Engineer: How does a small binder cover exposed methionine, valine, proline and phenylalanine side chains while accommodating the polar and charged groups around them? That is the problem at this site on a carrier domain-containing protein from Pseudomonadota.

The target sequence is MSTEHDIADFITAFIADRTGVAANEIEPDENLGSYGLGSMQAVDLVGSLEDRYGVTLPPALVFQYPTVNELSVAVAQRAATAGV

The starting minibinder, 80 residues long, is SSALERALRDPEFRRFFLGILEQVEEGEVSPEDAREWFKIFLDEFKEYAGLDDEEAREIMREFDRRLAEAAEEAARRAAQ

Predicted starting complex, target first:
């Protein structure tokens, strides 16, 4: 079972990799678009989370929960309900 | 072939287009939010895919039609 902390770290690393912003400069309560993440990259993030955590996620999830903290909670909740 | 058919060949477009309509149908996302988010996505996709303004308008019209259908289905489910 993945924790919210592990998921937040994955999201932070994804943002850093795609935008070039240092991971320690990514504020967990800041809108991800403020770091230059485009909407197609945001949808790709949702797909990467699906693959990493073995869960089906709605593609608009990142628009509903547009910060590291909000998105990590939303993913953790769905991963918990998708489990056995 | 239509601009929508060409756009649906793109896996990310197809996933987002179909998935957000399903979220509306399930009552998870309001039709208003879905339309706003799809428009943002389509503006980026247009540049990425080399679509012109008329093609983007055609896609938006098709989305709006299906969005209305999804919203009606969501309303039917809420009444159950």
């Amino acid at each position: 079972m993945s924790t919210e902390h592990d998921i937040a770290d994955f999201i932070t690393a994804f943002i850093a990799d795609r935008t070039g912003v240092a991971a320690n400069e990514i504020e967990p309560d800041e809108n991800l678009g403020s770091y230059g993440l485009g909407s197609m990259q945001a949808v790709d993030l949702v797909g990467s989370l699906e693959d990493r955590y073995g869960v089906t996620l709605p593609p608009a999830l990142v628009f509903q929960y547009p910060t590291v903290n909000e998105l990590s909670v939303a993913v953790a909740q769905r991963a918990a309900t998708a489990g056995v | 072939s239509s601009a929508l058919e060409r756009a649906l060949r793109d896996p990310e477009f197809r996933r987002f287009f179909l998935g957000i309509l399903e979220q509306v149908e399930e009552g998870e996302v309001s039709p208003e939010d879905a339309r706003e988010w799809f428009k943002i996505f389509l503006d980026e996709f247009k540049e990425y895919a080399g679509l012109d303004d008329e093609e983007a308008r055609e896609i938006m019209r098709e989305f709006d039609r299906r969005l209305a259908e999804a919203a009606e289905e969501a309303a039917r489910r809420a009444a159950q």

Analyst: Every structure and every effect on binding here comes from computation rather than experiment. Each variant is compared with the parent, meaning the best design up to that point.

Engineer: Take F16->Q/E28->Q/E44->Q. Binder F16 rests against target V43, P59 and F63, binder E28 forms a salt bridge with target R78, and binder E44 hydrogen-bonds to target S39 and the M40 backbone. Would this variant be predicted to bind less well than the start?

Analyst: Yes, far less well. No reliable bound arrangement emerges. Losing an aromatic ring and two charges could weaken several attachments at once, but their shares can't be separated.

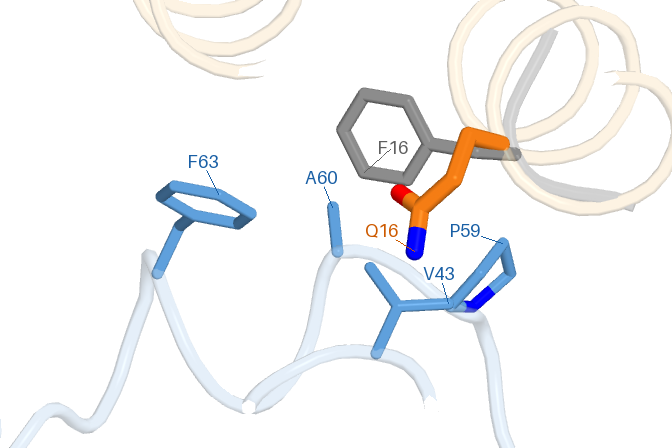
Binder F16->Q, overlaid on the parent's pose, with the old side chain gray, the new one orange, and target V43, P59, A60 and F63 blue. The close-ups each come from a single predicted structure, whose polar contacts are dashed; the text goes by what most predictions agree on, which may be fewer bonds.

Engineer: What would you anticipate from E28->R/F45->K? Binder E28 pairs with target R78 from a loop, and binder F45, in helix 3, lies against target M40.

Analyst: A large decline in predicted binding, with no trustworthy placement. Arginine may repel target R78, and lysine is probably a poor cover for methionine.

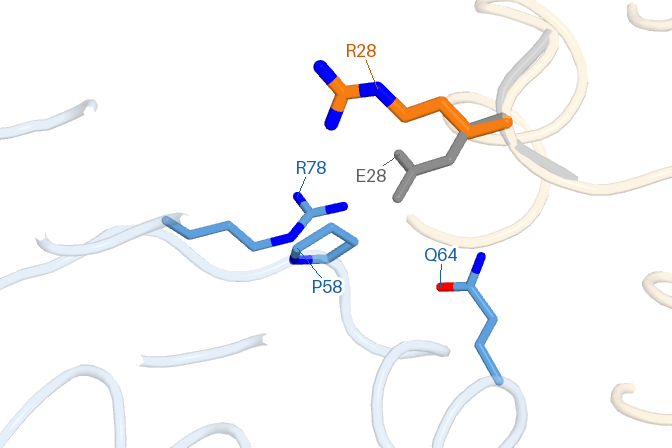
Binder E28->R, overlaid on the parent's pose, near target P58, Q64 and R78.

Engineer: Would E28->Q/W37->Y/E44->Q help or hurt? Alongside those same two glutamates, it changes binder W37, which spans target A60, F63 and Q64 from helix 3.

Analyst: It is predicted to hurt badly, and the geometry is uncertain. The glutamate mutations recur from the first variant, making them suspects, but the smaller ring could also matter.

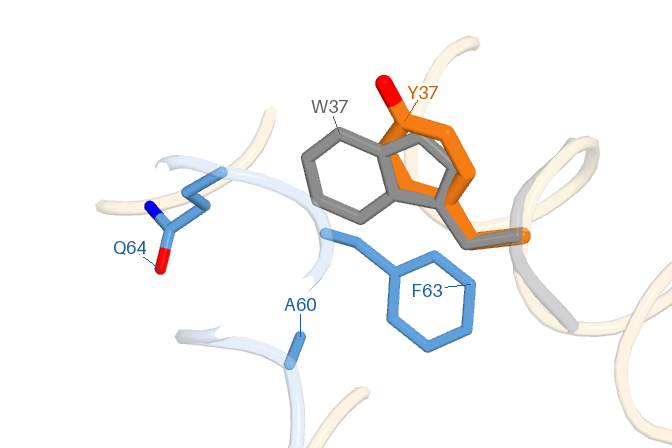
Binder W37->Y, overlaid on the parent's pose, near target A60, F63 and Q64.

Engineer: Any binding penalty from D10->N/E12->T/F41->L? Binder D10 is a loop residue without a lasting contact, binder E12 sits near target D44, and binder F41 touches target M40 and V43.

Analyst: None; it's a large predicted bonus, and this becomes the parent. Binder T12 hydrogen-bonds to target D44 and nestles against target M40 and V43. Binder N10 grazes target M40, binder L41 meets target S39 and M40, and binder Y48 loses its contact with that methionine. Trading repulsion between acids for a hydrogen bond is a plausible explanation, though no mutation is isolated.

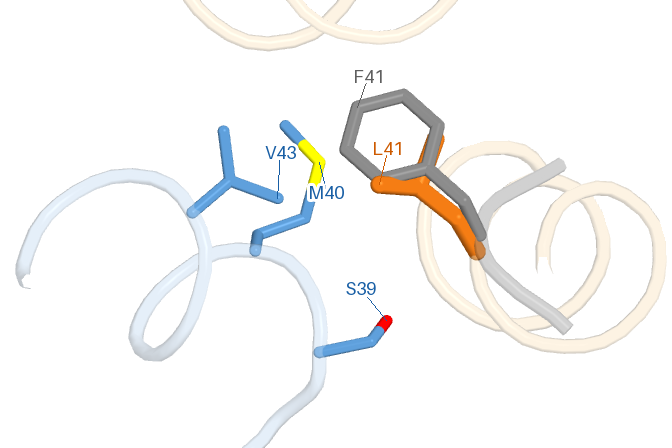
Binder F41->L beside target S39, M40 and V43.

Engineer: Is W37->M tolerated without loss of affinity? It replaces only the binder tryptophan lying across target A60, F63 and Q64.

Analyst: No, predicted affinity drops. Binder M37 still reaches target A60 and F63, but not Q64. Contacts also disappear between binder R15, F16 and L41 and target P59, A60 and S39, respectively. The broad, rigid ring probably seats this face better than a flexible chain does.

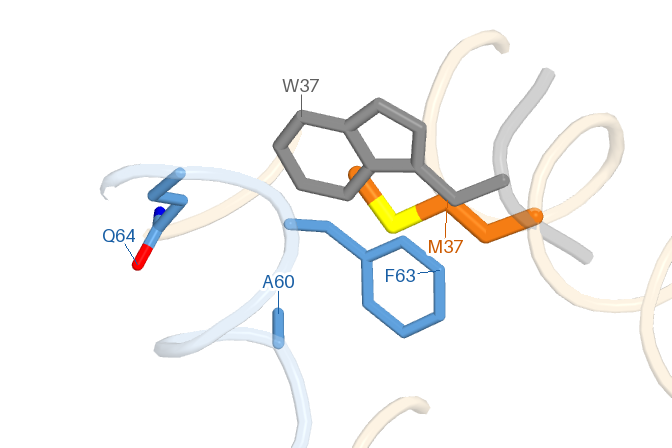
Binder W37->M beside target A60, F63 and Q64.

Engineer: In V29->I/L41->F, the binder's loop valine only brushes target Q64 beforehand, and its leucine touches target S39 and M40. Would you expect weaker binding than the parent's?

Analyst: No, it is predicted to bind better, and both mutations carry forward. Binder I29 settles against target Q64, and the restored F41 reaches target V43 as well as S39 and M40. Binder Q23 gains packing against target A60, and binder Y48 returns to target M40. The larger side chains probably fill space better, though either could account for the gain.

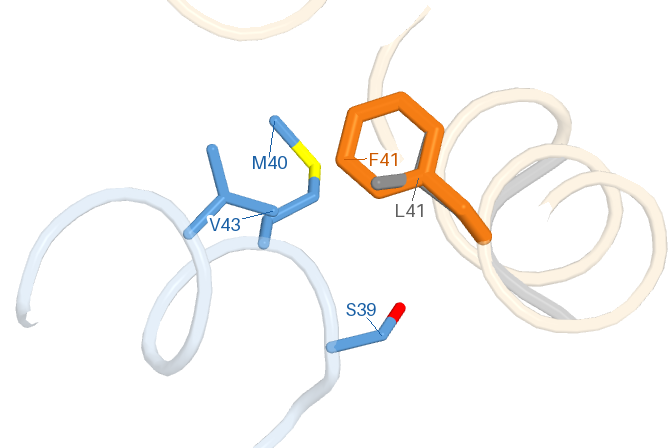
Binder L41->F beside target S39, M40 and V43.

Engineer: Binder F16, in helix 2, now covers target V43, P59, A60 and F63. Binder E28 skims target P58, Q64 and R78, and binder F45 touches target M40. What would you anticipate from F16->L/E28->W/F45->Y?

Analyst: A decline in modelled binding. Binder L16 and Y45 keep their predecessors' partners, W28 only grazes target Q64, and binder R15 gains target V43. These contacts don't clearly explain the loss.

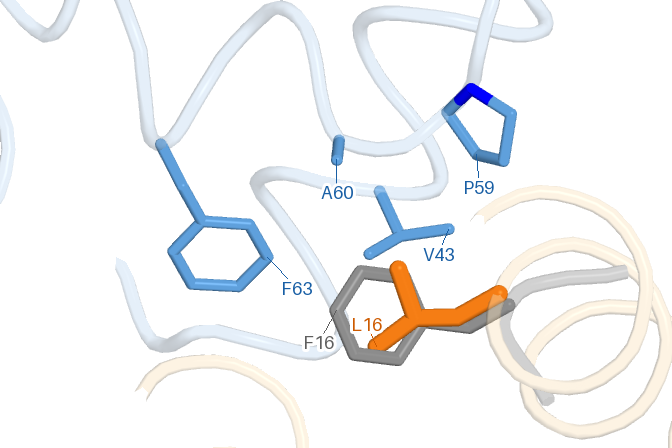
Binder F16->L beside target V43, P59, A60 and F63.

Engineer: Would D52->S help or hurt the interaction? This binder loop residue has no consistent target partner.

Analyst: Neither, really, by the prediction, so the parent stays. Serine finds no partner either, which suggests the position lies outside the interface.

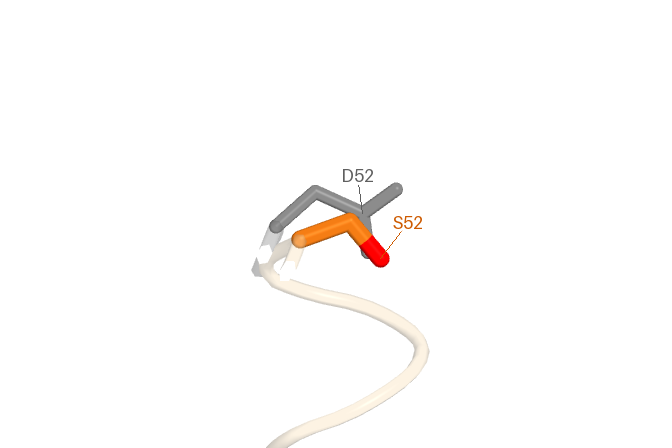
Binder D52->S, with no target residue close enough to draw.

Engineer: Any penalty from Q23->E/I29->L/F45->Y? Binder Q23 lies against target P58 and A60, hydrogen-bonding to the A60 backbone and to target Q64. Binder I29 and F45 touch target Q64 and M40, respectively.

Analyst: Yes, a predicted binding penalty. Binder E23 keeps the backbone bond but loses the bond to target Q64 and the packing against A60. Binder L29 makes only glancing contact, while Y45 stays on target M40. A looser hold around target Q64 may be responsible, although the tyrosine can't be excluded.

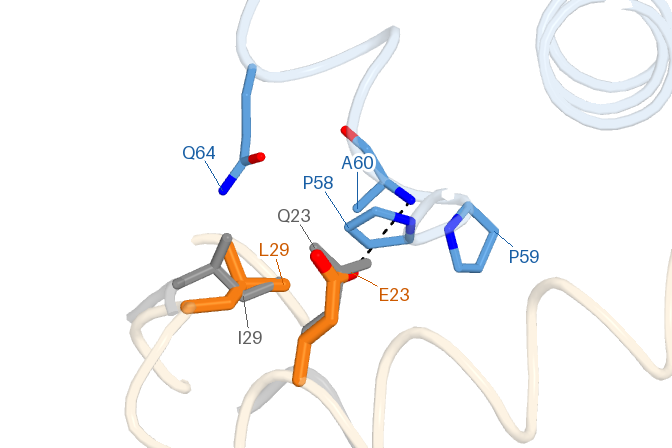
Binder Q23->E/I29->L beside target P58, P59, A60 and Q64.

Engineer: Is F16->S/I29->R tolerated without losing affinity? It replaces the binder's ring over target V43, P59, A60 and F63, and its isoleucine against target Q64.

Analyst: No, computed affinity falls sharply, and the binder has no dependable position. Serine is probably too small and polar for that patch, and arginine may add its own cost.

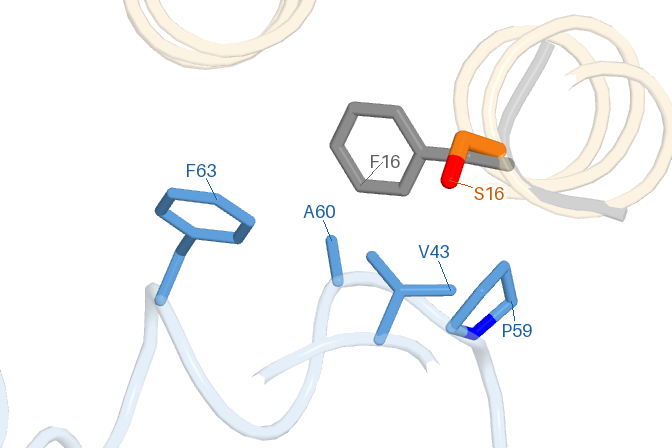
Binder F16->S, overlaid on the parent's pose, near target V43, P59, A60 and F63.

Engineer: Binder L18 sits in helix 2 without a stable target contact. Would the L18->P variant bind less well than the parent?

Analyst: No, it is predicted to bind better and becomes the parent. The proline has no steady partner either, but binder R15 gains contact with target V43. Proline usually disrupts helices, so it might shift this one locally, but the contacts leave the cause unclear.

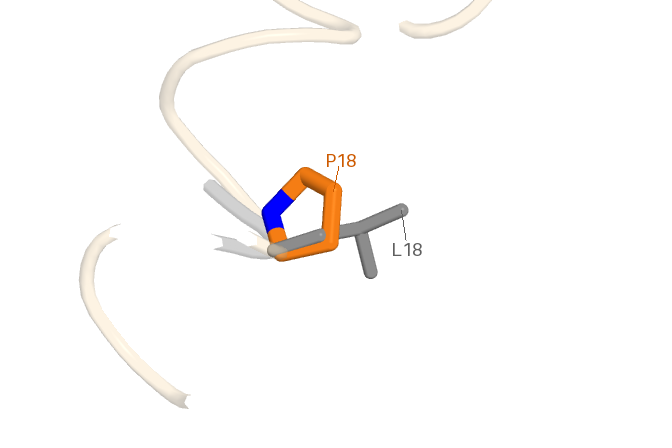
Binder L18->P, with no target residue close enough to draw.

Engineer: What would you anticipate from Q23->E/E44->D/E47->G? Binder Q23 bonds to target A60 and Q64. Binder E44 lies along target G38, S39 and M40, bonding to the latter two, while binder E47 has no regular contact.

Analyst: A decline in predicted binding. Binder E23 again loses the bond to target Q64. Binder D44 keeps the backbone bonds but loses the packing and the bond to the serine side chain. Binder I40 gains a backbone bond to target S39, while binder R15 leaves target V43 and P59, and binder E28 leaves target P58. Several small losses may add up, and glycine could loosen helix 3.

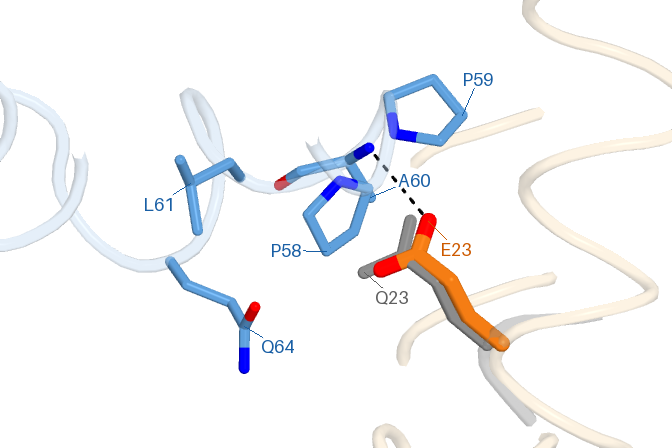
Binder Q23->E beside target P58, P59, A60, L61 and Q64.

Engineer: Would E44->D alone help or hurt, given that glutamate's contacts with target G38, S39 and M40?

Analyst: Neither, really; modelled binding is about the same, and the parent is retained. Binder D44 bonds to the backbone and side chain of target S39, though its packing and its bond to target M40 go. Binder R15 and F41 lose target V43 and S39, respectively. A shorter acid apparently suffices, which points to the other mutations, or the combination, for the previous decline.

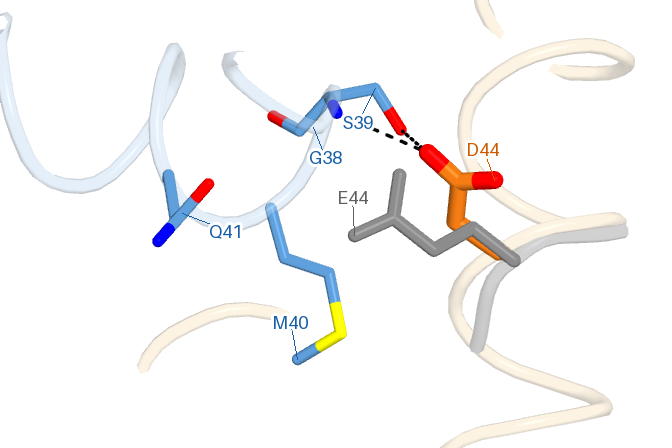
Binder E44->D beside target G38, S39, M40 and Q41.

Engineer: Any binding penalty from F16->I/I29->Y? Binder F16 covers target V43, P59, A60 and F63, and binder I29 leans on target Q64.

Analyst: Yes, a heavy predicted penalty, with no convincing complex. Isoleucine may lack the ring's reach, or tyrosine may crowd the loop. The pair doesn't tell us which.

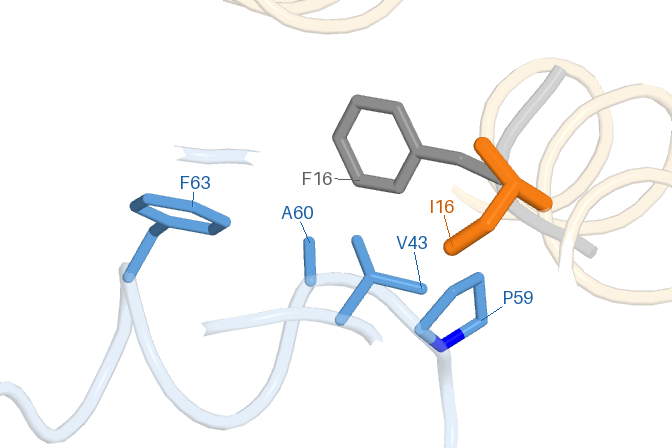
Binder F16->I beside target V43, P59, A60 and F63.

Engineer: Is R15->L/F41->V/E44->K tolerated? Binder R15 touches target V43 and P59 and forms a salt bridge with target E50. Binder F41 covers target S39, M40 and V43, and binder E44 bonds to the first two.

Analyst: No, predicted affinity drops steeply, and the new contacts can't be assigned reliably. Leucine cannot form the salt bridge, valine offers less surface, and lysine probably mismatches backbone amides that suit an acid. Any of these could contribute.

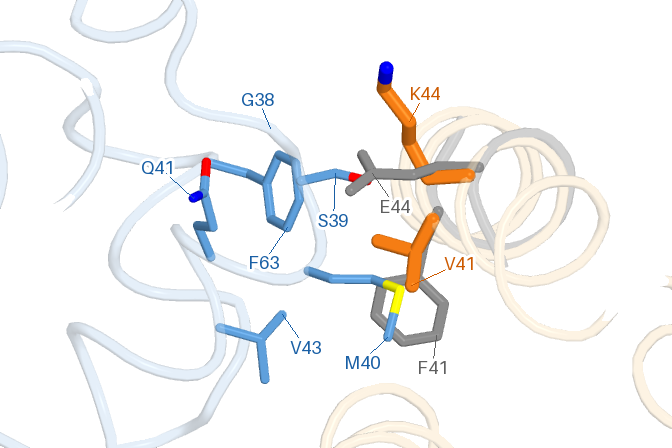
Binder F41->V/E44->K, overlaid on the parent's pose, near target G38, S39, M40, Q41, V43 and F63.

Engineer: Would F45->D, changing just the binder phenylalanine against target M40, bind less well than the parent?

Analyst: Yes, far less well in the prediction. Binder D45 still touches target M40, but binder E44 loses its bond to that residue's backbone and its contact with target G38. Binder R15 also leaves target V43. A charge against methionine is probably costly, and it may repel the neighbouring binder glutamate.

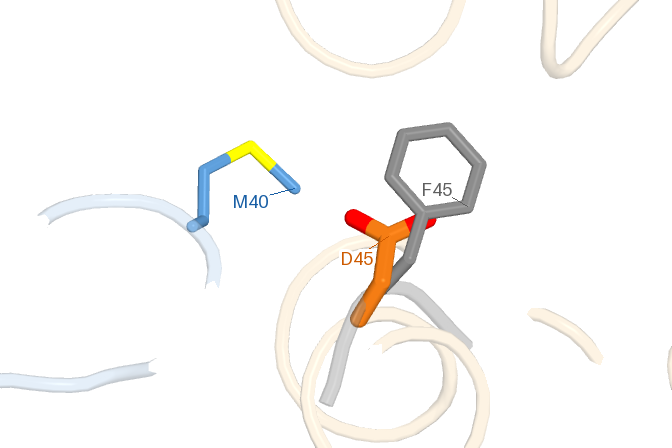
Binder F45->D beside target M40.

Engineer: What would you anticipate from Q23->V/W37->K? Binder Q23 hydrogen-bonds to target A60 and Q64, and binder W37 covers both, along with target F63.

Analyst: A large decline in expected binding, without a well-defined complex. Valine's side chain cannot hydrogen-bond, and lysine replaces a broad ring with a charged chain, so both may undermine the same patch.

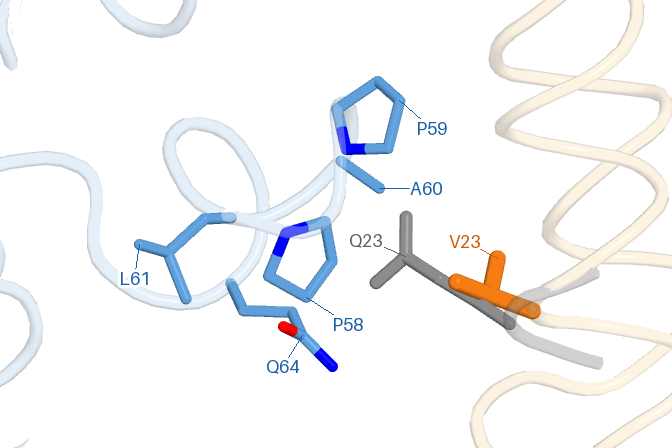
Binder Q23->V beside target P58, P59, A60, L61 and Q64.

Engineer: Would T12->Y/I20->Y/Q23->F help or hurt? Along helix 2, binder T12 meets target M40, V43 and D44, binder I20 touches target A60, and binder Q23 meets target P58, A60 and Q64.

Analyst: It is predicted to hurt greatly, leaving the binding geometry unresolved. Three bulky rings may overcrowd this face while displacing its hydrogen bonds, though none can be singled out.

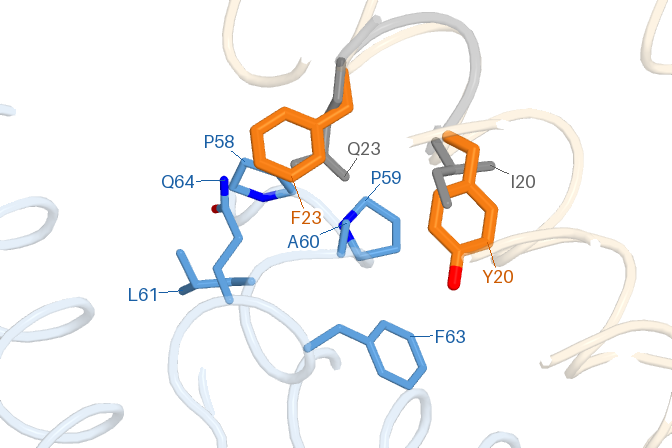
Binder I20->Y/Q23->F beside target P58, P59, A60, L61, F63 and Q64.

Engineer: Which design ranks highest overall?

Analyst: The one carrying D10->N/E12->T/L18->P/V29->I, with binder position 41 back at phenylalanine. It is predicted to bind far better than the start, and its interface is modelled with confidence.

Its sequence is SSALERALRNPTFRRFFPGILEQVEEGEISPEDAREWFKIFLDEFKEYAGLDDEEAREIMREFDRRLAEAAEEAARRAAQ

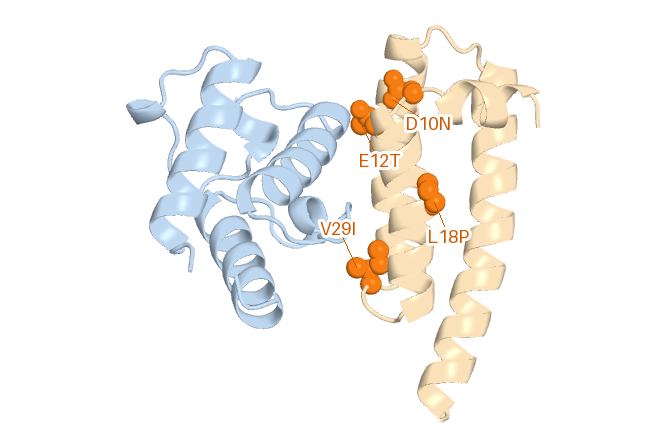
The whole final complex, with the target pale blue, the binder pale orange, and side chains that differ from the start as orange spheres.

Engineer: So what does this target want from a binder?

Analyst: The predictions favor broad hydrophobic cover. Binder F16 and W37 span the target surface formed by V43, P59, A60 and F63, while binder F41, F45 and Y48 surround target M40. Single mutations support binder W37 and F45 most directly. Binder I20 and I29 add aliphatic contacts with target A60 and Q64, respectively.

Around that core, they favor matched polar groups, though this evidence comes mostly from combined mutations. Binder T12 offers target D44 a small, neutral partner, and binder Q23 bonds to both the target's A60 backbone and Q64. Either glutamate or aspartate at binder position 44 suits target S39. Binder R15 and E28 pair with target E50 and R78, respectively. Proline at binder position 18 is favored too, without a clear reason that would transfer to other designs.

They argue against putting charge on the hydrophobic patches, setting like charges beside target D44 or R78, shrinking the rings at binder positions 16 and 37, and crowding the contact face of helix 2 with additional large aromatics.